The binder, an antibody Fv, covered a mixed surface on a DUF6894 domain-containing protein from Bradyrhizobium. Its light chain lay over hydrophobic side chains from the target's strands and a helix, its heavy chain faced a basic patch, and both met a glycine-containing loop.

Target sequence: MARFYFNLEGKQNVDDPGGLAFENEPQAFRAAQRLATDLASVKPALRGKTCVVVTRKDRLESYYLSV

Starting design: VH: QVQLQQSGPRLVRPSQTLSLTCAISGDSISNKSFEWSWIRQSPSRGLEWLGRTFYDGSWDNDYAVSVKSRITVNPDTSRNQFTLQLNSVTPEDTALYYCARSRSSSEGSGTVYFDYWGQGTLVTVSS VL: QSALTQPASVSGSPGQSITISCTGTSSGIRLADIINWYQQHPDKAPKVLLYENSKRPSGVSSRFSGSKSGNTASLTISGLQAEDQADYHCSSYDIFSGFVFGGGTKLTVL

Here is the predicted structure of the unmutated complex.
């Protein structure tokens, strides 16, 4: 169980202030993939110019998913 | 059997602070599996989430953009309760206020839903 | 302006099936494509009916089912009963707005 934050960086910048708790990393990554897919469809201007950036409060790593 | 019991005044003057308390029984406010929210309901806005407090090794808060400049949600671990303070109220803050618990993780997903609700407190903001 | 759109009202007769829609709008940035549903009787707090689009908590009748296709989630109530007359709300999480609710749907059982 860990809290994951789902931010946008690039053409649009959004900081996820509270995040969501997931049981494990694969669940959080599937949510991030769905978000990236939805953004590419709903906001095509972000494609190739914005990333979904997944962070954890207790870790320094960031995971990037292209929109 | 988790219960959320609300208390607080029902009439608040414009420009003053709306303060409500939610007392928790049957669970601990420090339980990492859950988050503690305030939600309000009005005819013009429907259900509107206001903010949450939660413990994940430290206390943190998350507030709705519409009220972020005016809201504070505070845990009180010694009394197993949490409070809402909404500053500088106007008649548009008249609503039925609920406290609610949500799961931080629901059975293998990141989806959060509100499984226990307080009884509701109708707060009127009027001169 | 809600990021989730529901019809204002629906109606049905006892024994029929009805469906209530919940559609995401382009004005919000949804974190996950997962919708929860709440039932609210008059003067009562909302009660969770479905979570993760289609999962039922213990004690919720199998007459309530949910699905999602594209950007629209659906709540279906089969074998409609008078006690199903209530307001129904969908909700989700939006990284820009936090937790969001649809405007609600009033179900009338005729």
């Amino acid at each position: 169980m860990a809290r994951f934050y789902f931010n946008l960086e690039g053409k649009q910048n959004v900081d996820d202030p509270g995040g969501l708790a997931f049981e494990n990393e694969p669940q959080a990554f599937r949510a991030a993939q769905r978000l990236a897919t939805d953004l590419a469809s709903v906001k095509p201007a972000l494609r190739g110019k914005t990333c979904v950036v997944v962070t954890r409060k207790d870790r320094l790593e960031s995971y990037y998913l292209s929109v | 059997q988790v219960q959320l019991q609300q208390s607080g005044p029902r009439l608040v003057r414009p420009s003053q602070t709306l303060s409500l308390t939610c007392a928790i029984s049957g669970d601990s406010i420090s339980n990492k599996s859950f988050e503690w929210s305030w939600i309000r309901q009005s005819p013009s806005r429907g259900l509107e989430w206001l903010g949450r407090t939660f413990y994940d090794g430290s206390w943190d808060n998350d507030y709705a953009v519409s009220v972020k400049s005016r809201i504070t949600v505070n845990p009180d671990t010694s009394r197993n309760q949490f409070t809402l303070q909404l500053n500088s109220v106007t008649p548009e803050d008249t609503a039925l206020y609920y406290c609610a618990r949500s799961r931080s993780s629901s059975e293998g997903s990141g989806t959060v839903y509100f499984d226990y609700w307080g009884q509701g407190t109708l707060v009127t903001v009027s001169s | 302006q809600s990021a989730l759109t529901q019809p204002a009202s629906v109606s049905g007769s006892p024994g029929q099936s009805i469906t209530i829609s919940c559609t995401g709008t382009s004005s919000g940035i949804r974190l996950a494509d997962i919708i929860n549903w709440y039932q609210q009787h008059p003067d009562k707090a909302p009660k969770v009916l479905l979570y993760e689009n289609s999962k039922r908590p213990s004690g919720v009748s199998s007459r309530f089912s949910g699905s999602k296709s594209g950007n629209t989630a659906s709540l279906t109530i089969s074998g409609l009963q008078a006690e199903d007359q209530a307001d129904y709300h969908c909700s989700s999480y939006d990284i820009f707005s936090g937790f969001v609710f649809g405007g609600g749907t009033k179900l009338t059982v005729l």

All structures and effects on binding were computed rather than measured. Numbering is sequential along each chain and does not follow an antibody scheme. Each variant was built from and compared with the best design so far, called the parent.

## Variant 1

Heavy-chain E35Y and R52L replaced oppositely charged residues near target R3. The glutamate had formed a salt bridge with it, while the arginine had touched target G18 and hydrogen-bonded to the G19 backbone. The predicted effect was strongly negative. No reliable binding pose emerged, so the loss of those polar contacts is only a plausible cause.

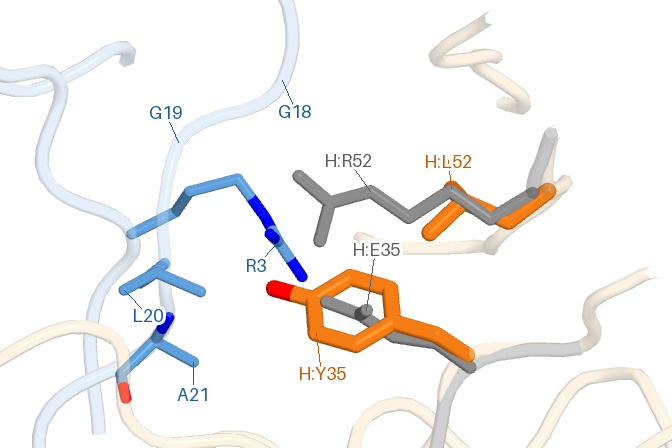
Heavy-chain E35Y and R52L are overlaid on the parent's pose near target R3, G18 and G19, with old side chains gray, new ones orange and target residues blue. Throughout, dashed lines are the polar contacts of just the one model drawn; the text counts only contacts that most of the models share.

## Variant 2

Heavy-chain S109K changed a residue that grazed target F22, and light-chain F96Y one that rested on target V14. The variant outperformed the parent in silico and replaced it. The lysine remained peripheral, but the tyrosine kept target V14, reached Q12 and K43, and hydrogen-bonded to Q12. Its hydroxyl may suit this polar rim, although neither swap was tested alone and heavy-chain contacts also rearranged.

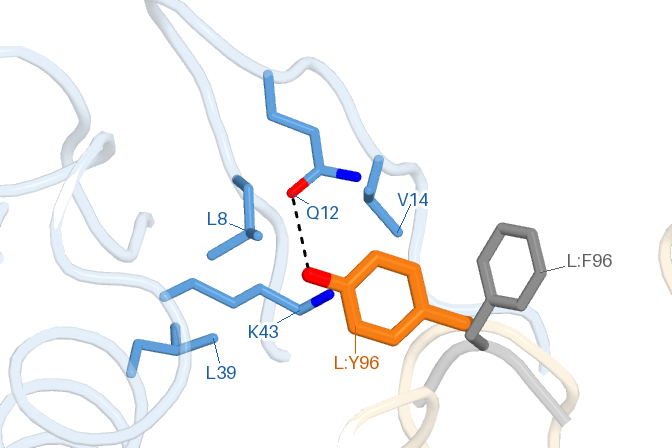
Light-chain F96Y is shown with target Q12, V14 and K43.

## Variant 3

Heavy-chain S104Y and Y113I came with light-chain S97G. The heavy-chain serine had brushed target R3 and A21, the tyrosine had no stable contact, and the light-chain serine had skimmed target P17. The modelled interface improved greatly, and all three swaps were kept. Heavy-chain Y104 lay against target M1, L20 and A21, hydrogen-bonding to R3 and the A21 backbone. The other new residues made no lasting contact, so a ring filling space beyond serine's reach is the likeliest explanation, though unproven.

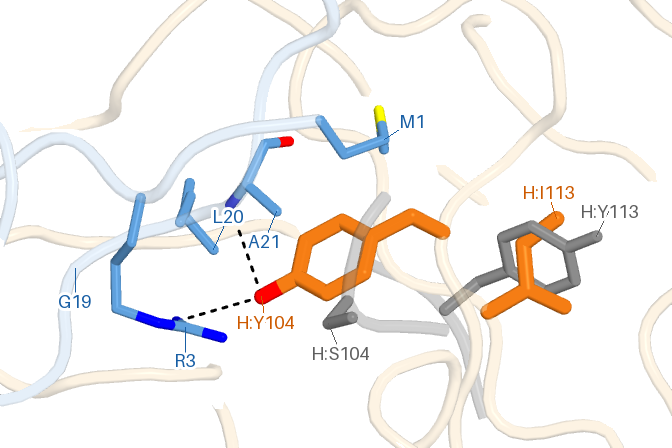
Heavy-chain S104Y and Y113I are shown with target M1, R3, L20 and A21, the old binder overlaid on the new pose.

## Variant 4

Heavy-chain D60N and S102G altered residues without stable target contacts in this parent, while light-chain A32G trimmed one that grazed target A31 and R34. The predicted effect was positive, making this the new parent. Heavy-chain N60 hydrogen-bonded to target K57, and light-chain Y93 gained contacts with target G18 and G19. The glycines added no contacts themselves but may have let the loops settle differently.

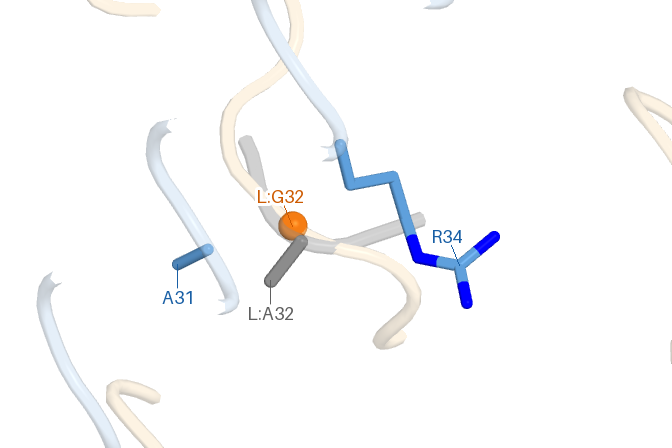
Light-chain A32G is shown beside target A31 and R34.

## Variant 5

Heavy-chain R52Y replaced the arginine bonded to the backbone of target G18 and G19, and light-chain R30M one that brushed target L35. The pair was predicted to be highly damaging and was dropped. The tyrosine hydrogen-bonded to target R3 and G18 but not G19, the methionine only grazed target D38, and light-chain I95 lost target V14 and D16. A rigid ring may fit this loop less well than a flexible arginine.

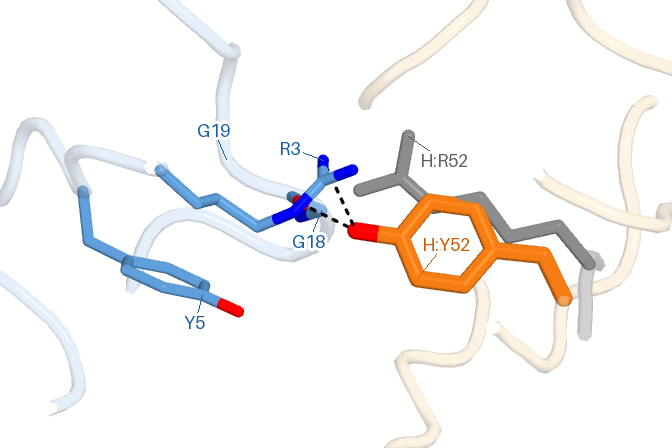
Heavy-chain R52Y is shown with target R3, Y5, G18 and G19.

## Variant 6

Heavy-chain G110Y accompanied light-chain L31S and Y96F. The glycine had shared a backbone hydrogen bond with target A21, the leucine had nestled among target F6, L20, A31 and L35, and the tyrosine had touched target V14. The modelled interface deteriorated sharply. The new rings found hydrophobic partners, but the serine had no stable contact, the pose moved, and heavy-chain E35 lost its salt bridge. Vacating the hydrophobic patch and disturbing the backbone pairing could both have contributed.

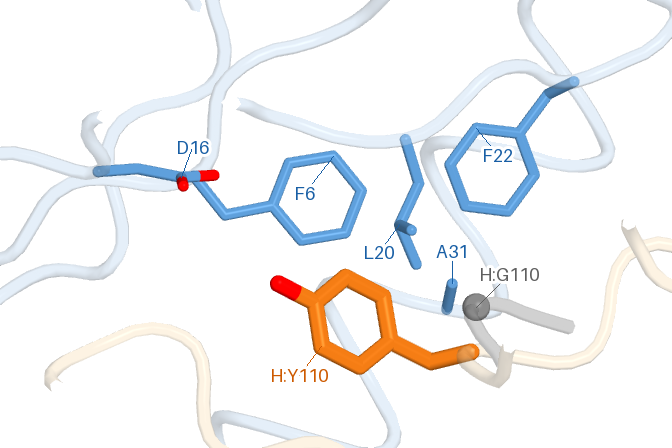
Heavy-chain G110Y is shown with target F6, L20 and F22, the old binder overlaid on the new pose.

## Variant 7

Heavy-chain G108M replaced a glycine paired with the backbone of target E23. Light-chain Y93F removed the hydroxyl from a tyrosine hydrogen-bonded to target D16 and the G18 and G19 backbone. This variant underperformed by a wide margin in silico. It yielded no dependable pose, so disruption of either site's hydrogen bonding remains conjecture.

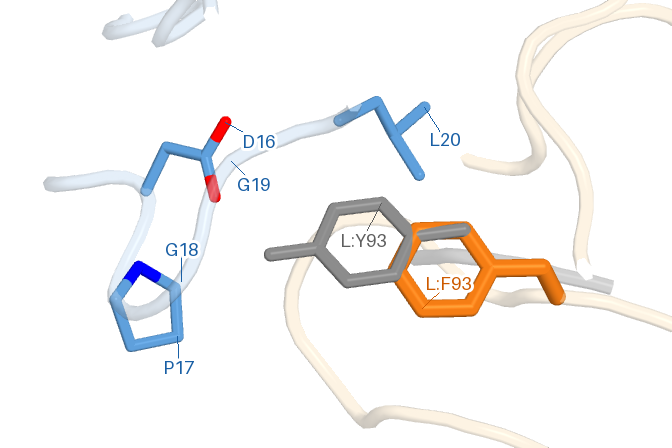
Light-chain Y93F is shown beside the target segment from D16 to L20.

## Variant 8

Heavy-chain N60D was combined with light-chain I29L and G98V. The asparagine had bonded to target K57, the isoleucine had rested on target L8 and L39, and the glycine had skimmed target P17. The predicted effect was severely negative. With no trustworthy pose, contacts could not explain the result.

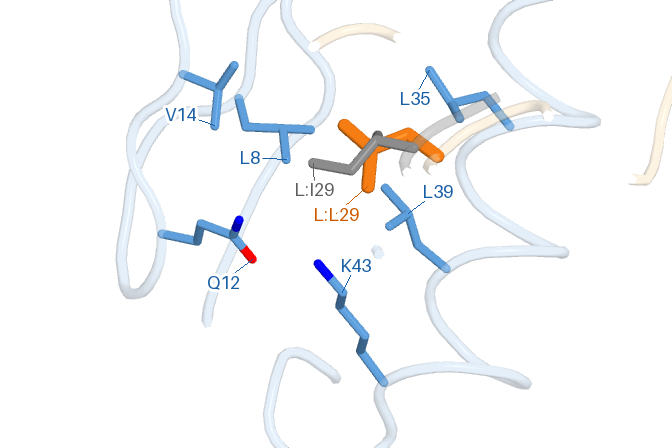
Light-chain I29L is shown with target L8, V14 and L39.

## Variant 9

Heavy-chain Y104G removed the ring contacting target M1, R3 and A21. Light-chain I29Y enlarged the residue on target L8 and L39, and light-chain G32A restored a methyl near target A31 and R34. The combination was predicted to be very damaging. The new glycine had no stable contact and the alanine stayed marginal, while the new tyrosine added target Q12, V14 and K43. Those gains apparently could not offset losing the heavy-chain ring, or carried a cost of their own.

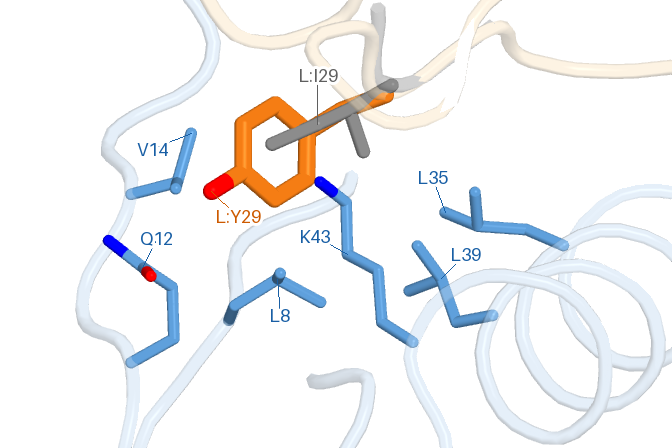
Light-chain I29Y is shown among target L8, Q12, V14, L39 and K43.

## Variant 10

Heavy-chain E107A and K109S changed residues that between them brushed target F22, E23 and Q27, and light-chain I29L reshaped the side chain on target L8 and L39. The variant underperformed in silico. The alanine's backbone bonded to target Q27 and the serine stayed peripheral, while the leucine exchanged target L39 for V14. Isoleucine's branching may fit better against the helix, though the charge changes could also have mattered.

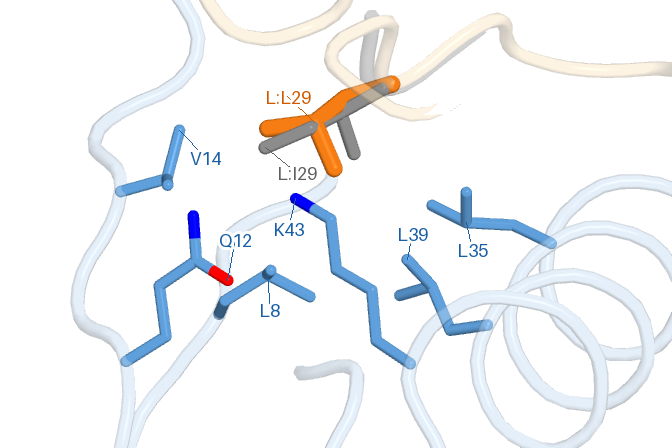
Light-chain I29L is shown near target L8, V14, L35 and L39.

## Variant 11

Light-chain S26G altered a serine that grazed target V42 and K43, and light-chain Y93F the tyrosine bonded to target D16, G18 and G19. The modelled interface deteriorated markedly. The glycine made no lasting contact and the phenylalanine retained only target L20. The pose shifted, and heavy-chain G108 and G110 lost their backbone bonds, suggesting that the hydroxyl helps position the whole Fv.

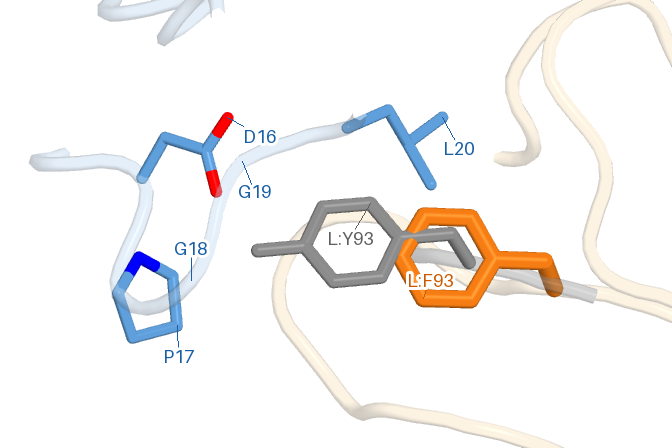
Light-chain Y93F is shown with target D16, G18, G19 and L20.

## Variant 12

Heavy-chain D56Q and T111I joined light-chain I95F. The aspartate had formed a salt bridge with target K57, the threonine had brushed target L20 and A21, and the isoleucine had contacted target F6, L8, V14 and D16. The predicted effect was strongly negative. The glutamine turned to target A2, R3 and D58, and heavy-chain I111 stayed marginal. The phenylalanine gained target L35 but left V14 and D16. Lost charge pairing and poorer loop packing are both plausible causes.

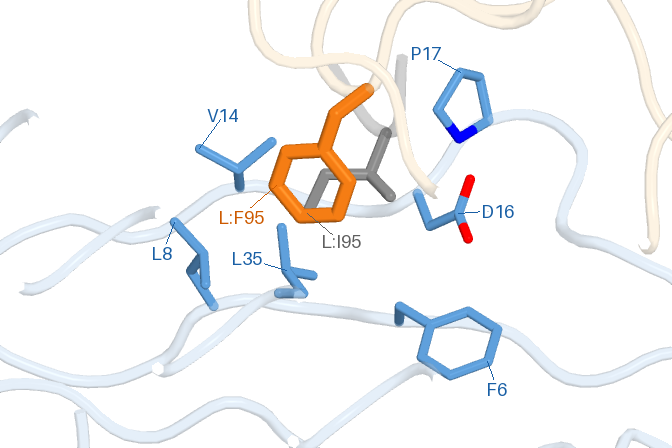
Light-chain I95F is shown among target F6, L8, V14, D16 and L35.

## Variant 13

Heavy-chain F54L, S105R and T111Y replaced a ring lying on target R3, a serine grazing target M1 and a threonine skimming target L20 and A21. In silico, the variant greatly underperformed the parent. The tyrosine reached target L20, but the leucine scarcely met target R3 and the new arginine found no stable partner. Target R3 may favor an aromatic face, and extra positive charge nearby may be unwelcome.

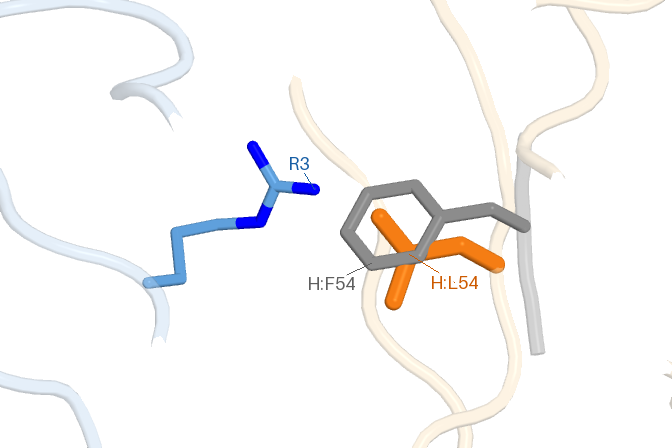
Heavy-chain F54L is shown beside target R3.

## Variant 14

Heavy-chain G110D came with light-chain L31V and Y96F. The glycine had paired with the target A21 backbone, the leucine had contacted target F6, L20, A31 and L35, and the tyrosine had touched target V14. These swaps were predicted to be highly damaging. The aspartate bonded to the target F22 backbone, but the backbone pairing with target A21 and E23 disappeared. The valine fell short of target A31 and L35, while the phenylalanine added target Q12 and K43. The lost pairing and shorter side chain probably outweighed the gains.

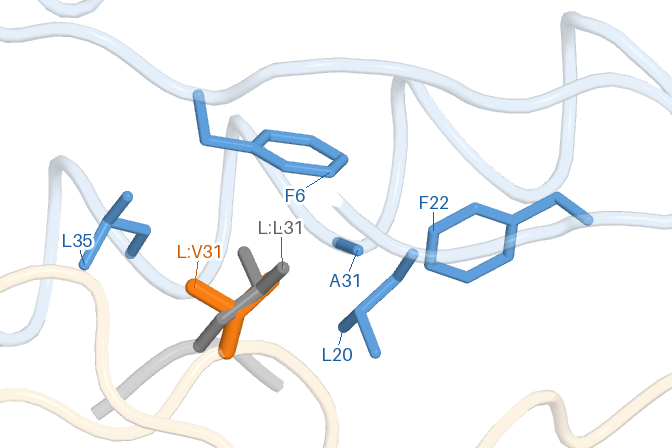
Light-chain L31V is shown with target F6, L20, A31 and L35.

## Variant 15

Heavy-chain R52S and N60T replaced residues hydrogen-bonded to the target G18–G19 backbone and to target K57, respectively, and light-chain G97S changed one that grazed target P17. The modelled interface deteriorated severely. The threonine still bonded to target K57 and the light-chain serine stayed marginal, but heavy-chain S52 had no stable contact and heavy-chain D56 lost its salt bridge. Serine was probably too short to replace arginine at the loop.

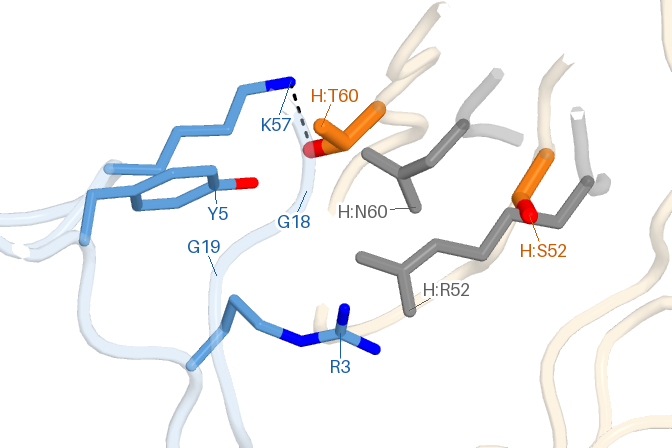
Heavy-chain R52S and N60T are shown with target R3, G18, G19 and K57.

## The resulting design

Variant 4 was the best overall and far outperformed the starting design in silico, with a confidently modelled interface. It carried heavy-chain D60N, S102G, S104Y, S109K and Y113I, and light-chain A32G, F96Y and S97G.

Final design: VH: QVQLQQSGPRLVRPSQTLSLTCAISGDSISNKSFEWSWIRQSPSRGLEWLGRTFYDGSWNNDYAVSVKSRITVNPDTSRNQFTLQLNSVTPEDTALYYCARGRYSSEGKGTVIFDYWGQGTLVTVSS VL: QSALTQPASVSGSPGQSITISCTGTSSGIRLGDIINWYQQHPDKAPKVLLYENSKRPSGVSSRFSGSKSGNTASLTISGLQAEDQADYHCSSYDIYGGFVFGGGTKLTVL

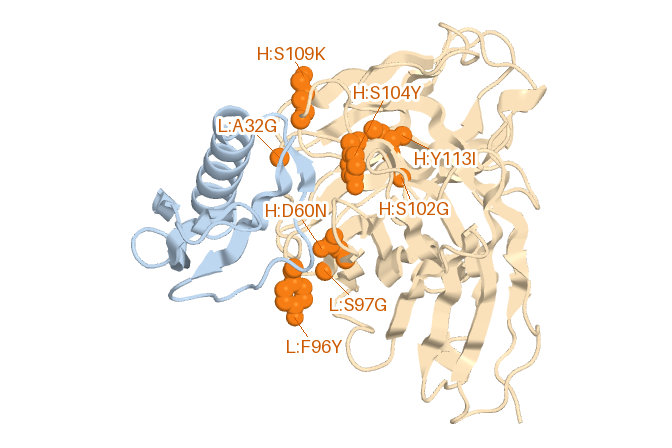
The whole final complex is shown with the target pale blue, the binder pale orange and side chains that differ from the start as orange spheres.

Because swaps always came in groups, preferences at single positions are inferences. At the basic patch, the predictions favored acidic heavy-chain E35 and D56 opposite target R3 and K57, with heavy-chain N60 as a further hydrogen-bonding partner for the lysine. They also favored aromatic heavy-chain F54 and Y104 around target R3.

Along the target's loop from D16 to G19, they favored side chains able to donate hydrogen bonds to the backbone, namely heavy-chain R52 and light-chain Y93. Glycines at heavy-chain 108 and 110 suited backbone pairing with target E23 and A21. On the hydrophobic face formed by target F6, L8, V14, L20, L35 and L39, they favored aliphatic light-chain I29, L31 and I95, flanked by aromatic light-chain Y96 and F99.

The predictions disfavored variants that removed the salt-bridging acids, replaced heavy-chain R52, took the rings from beside target R3 or deleted the hydroxyl of light-chain Y93. The same held for adding side chains to the paired glycines or reshaping the light-chain aliphatic residues, even where new contacts appeared.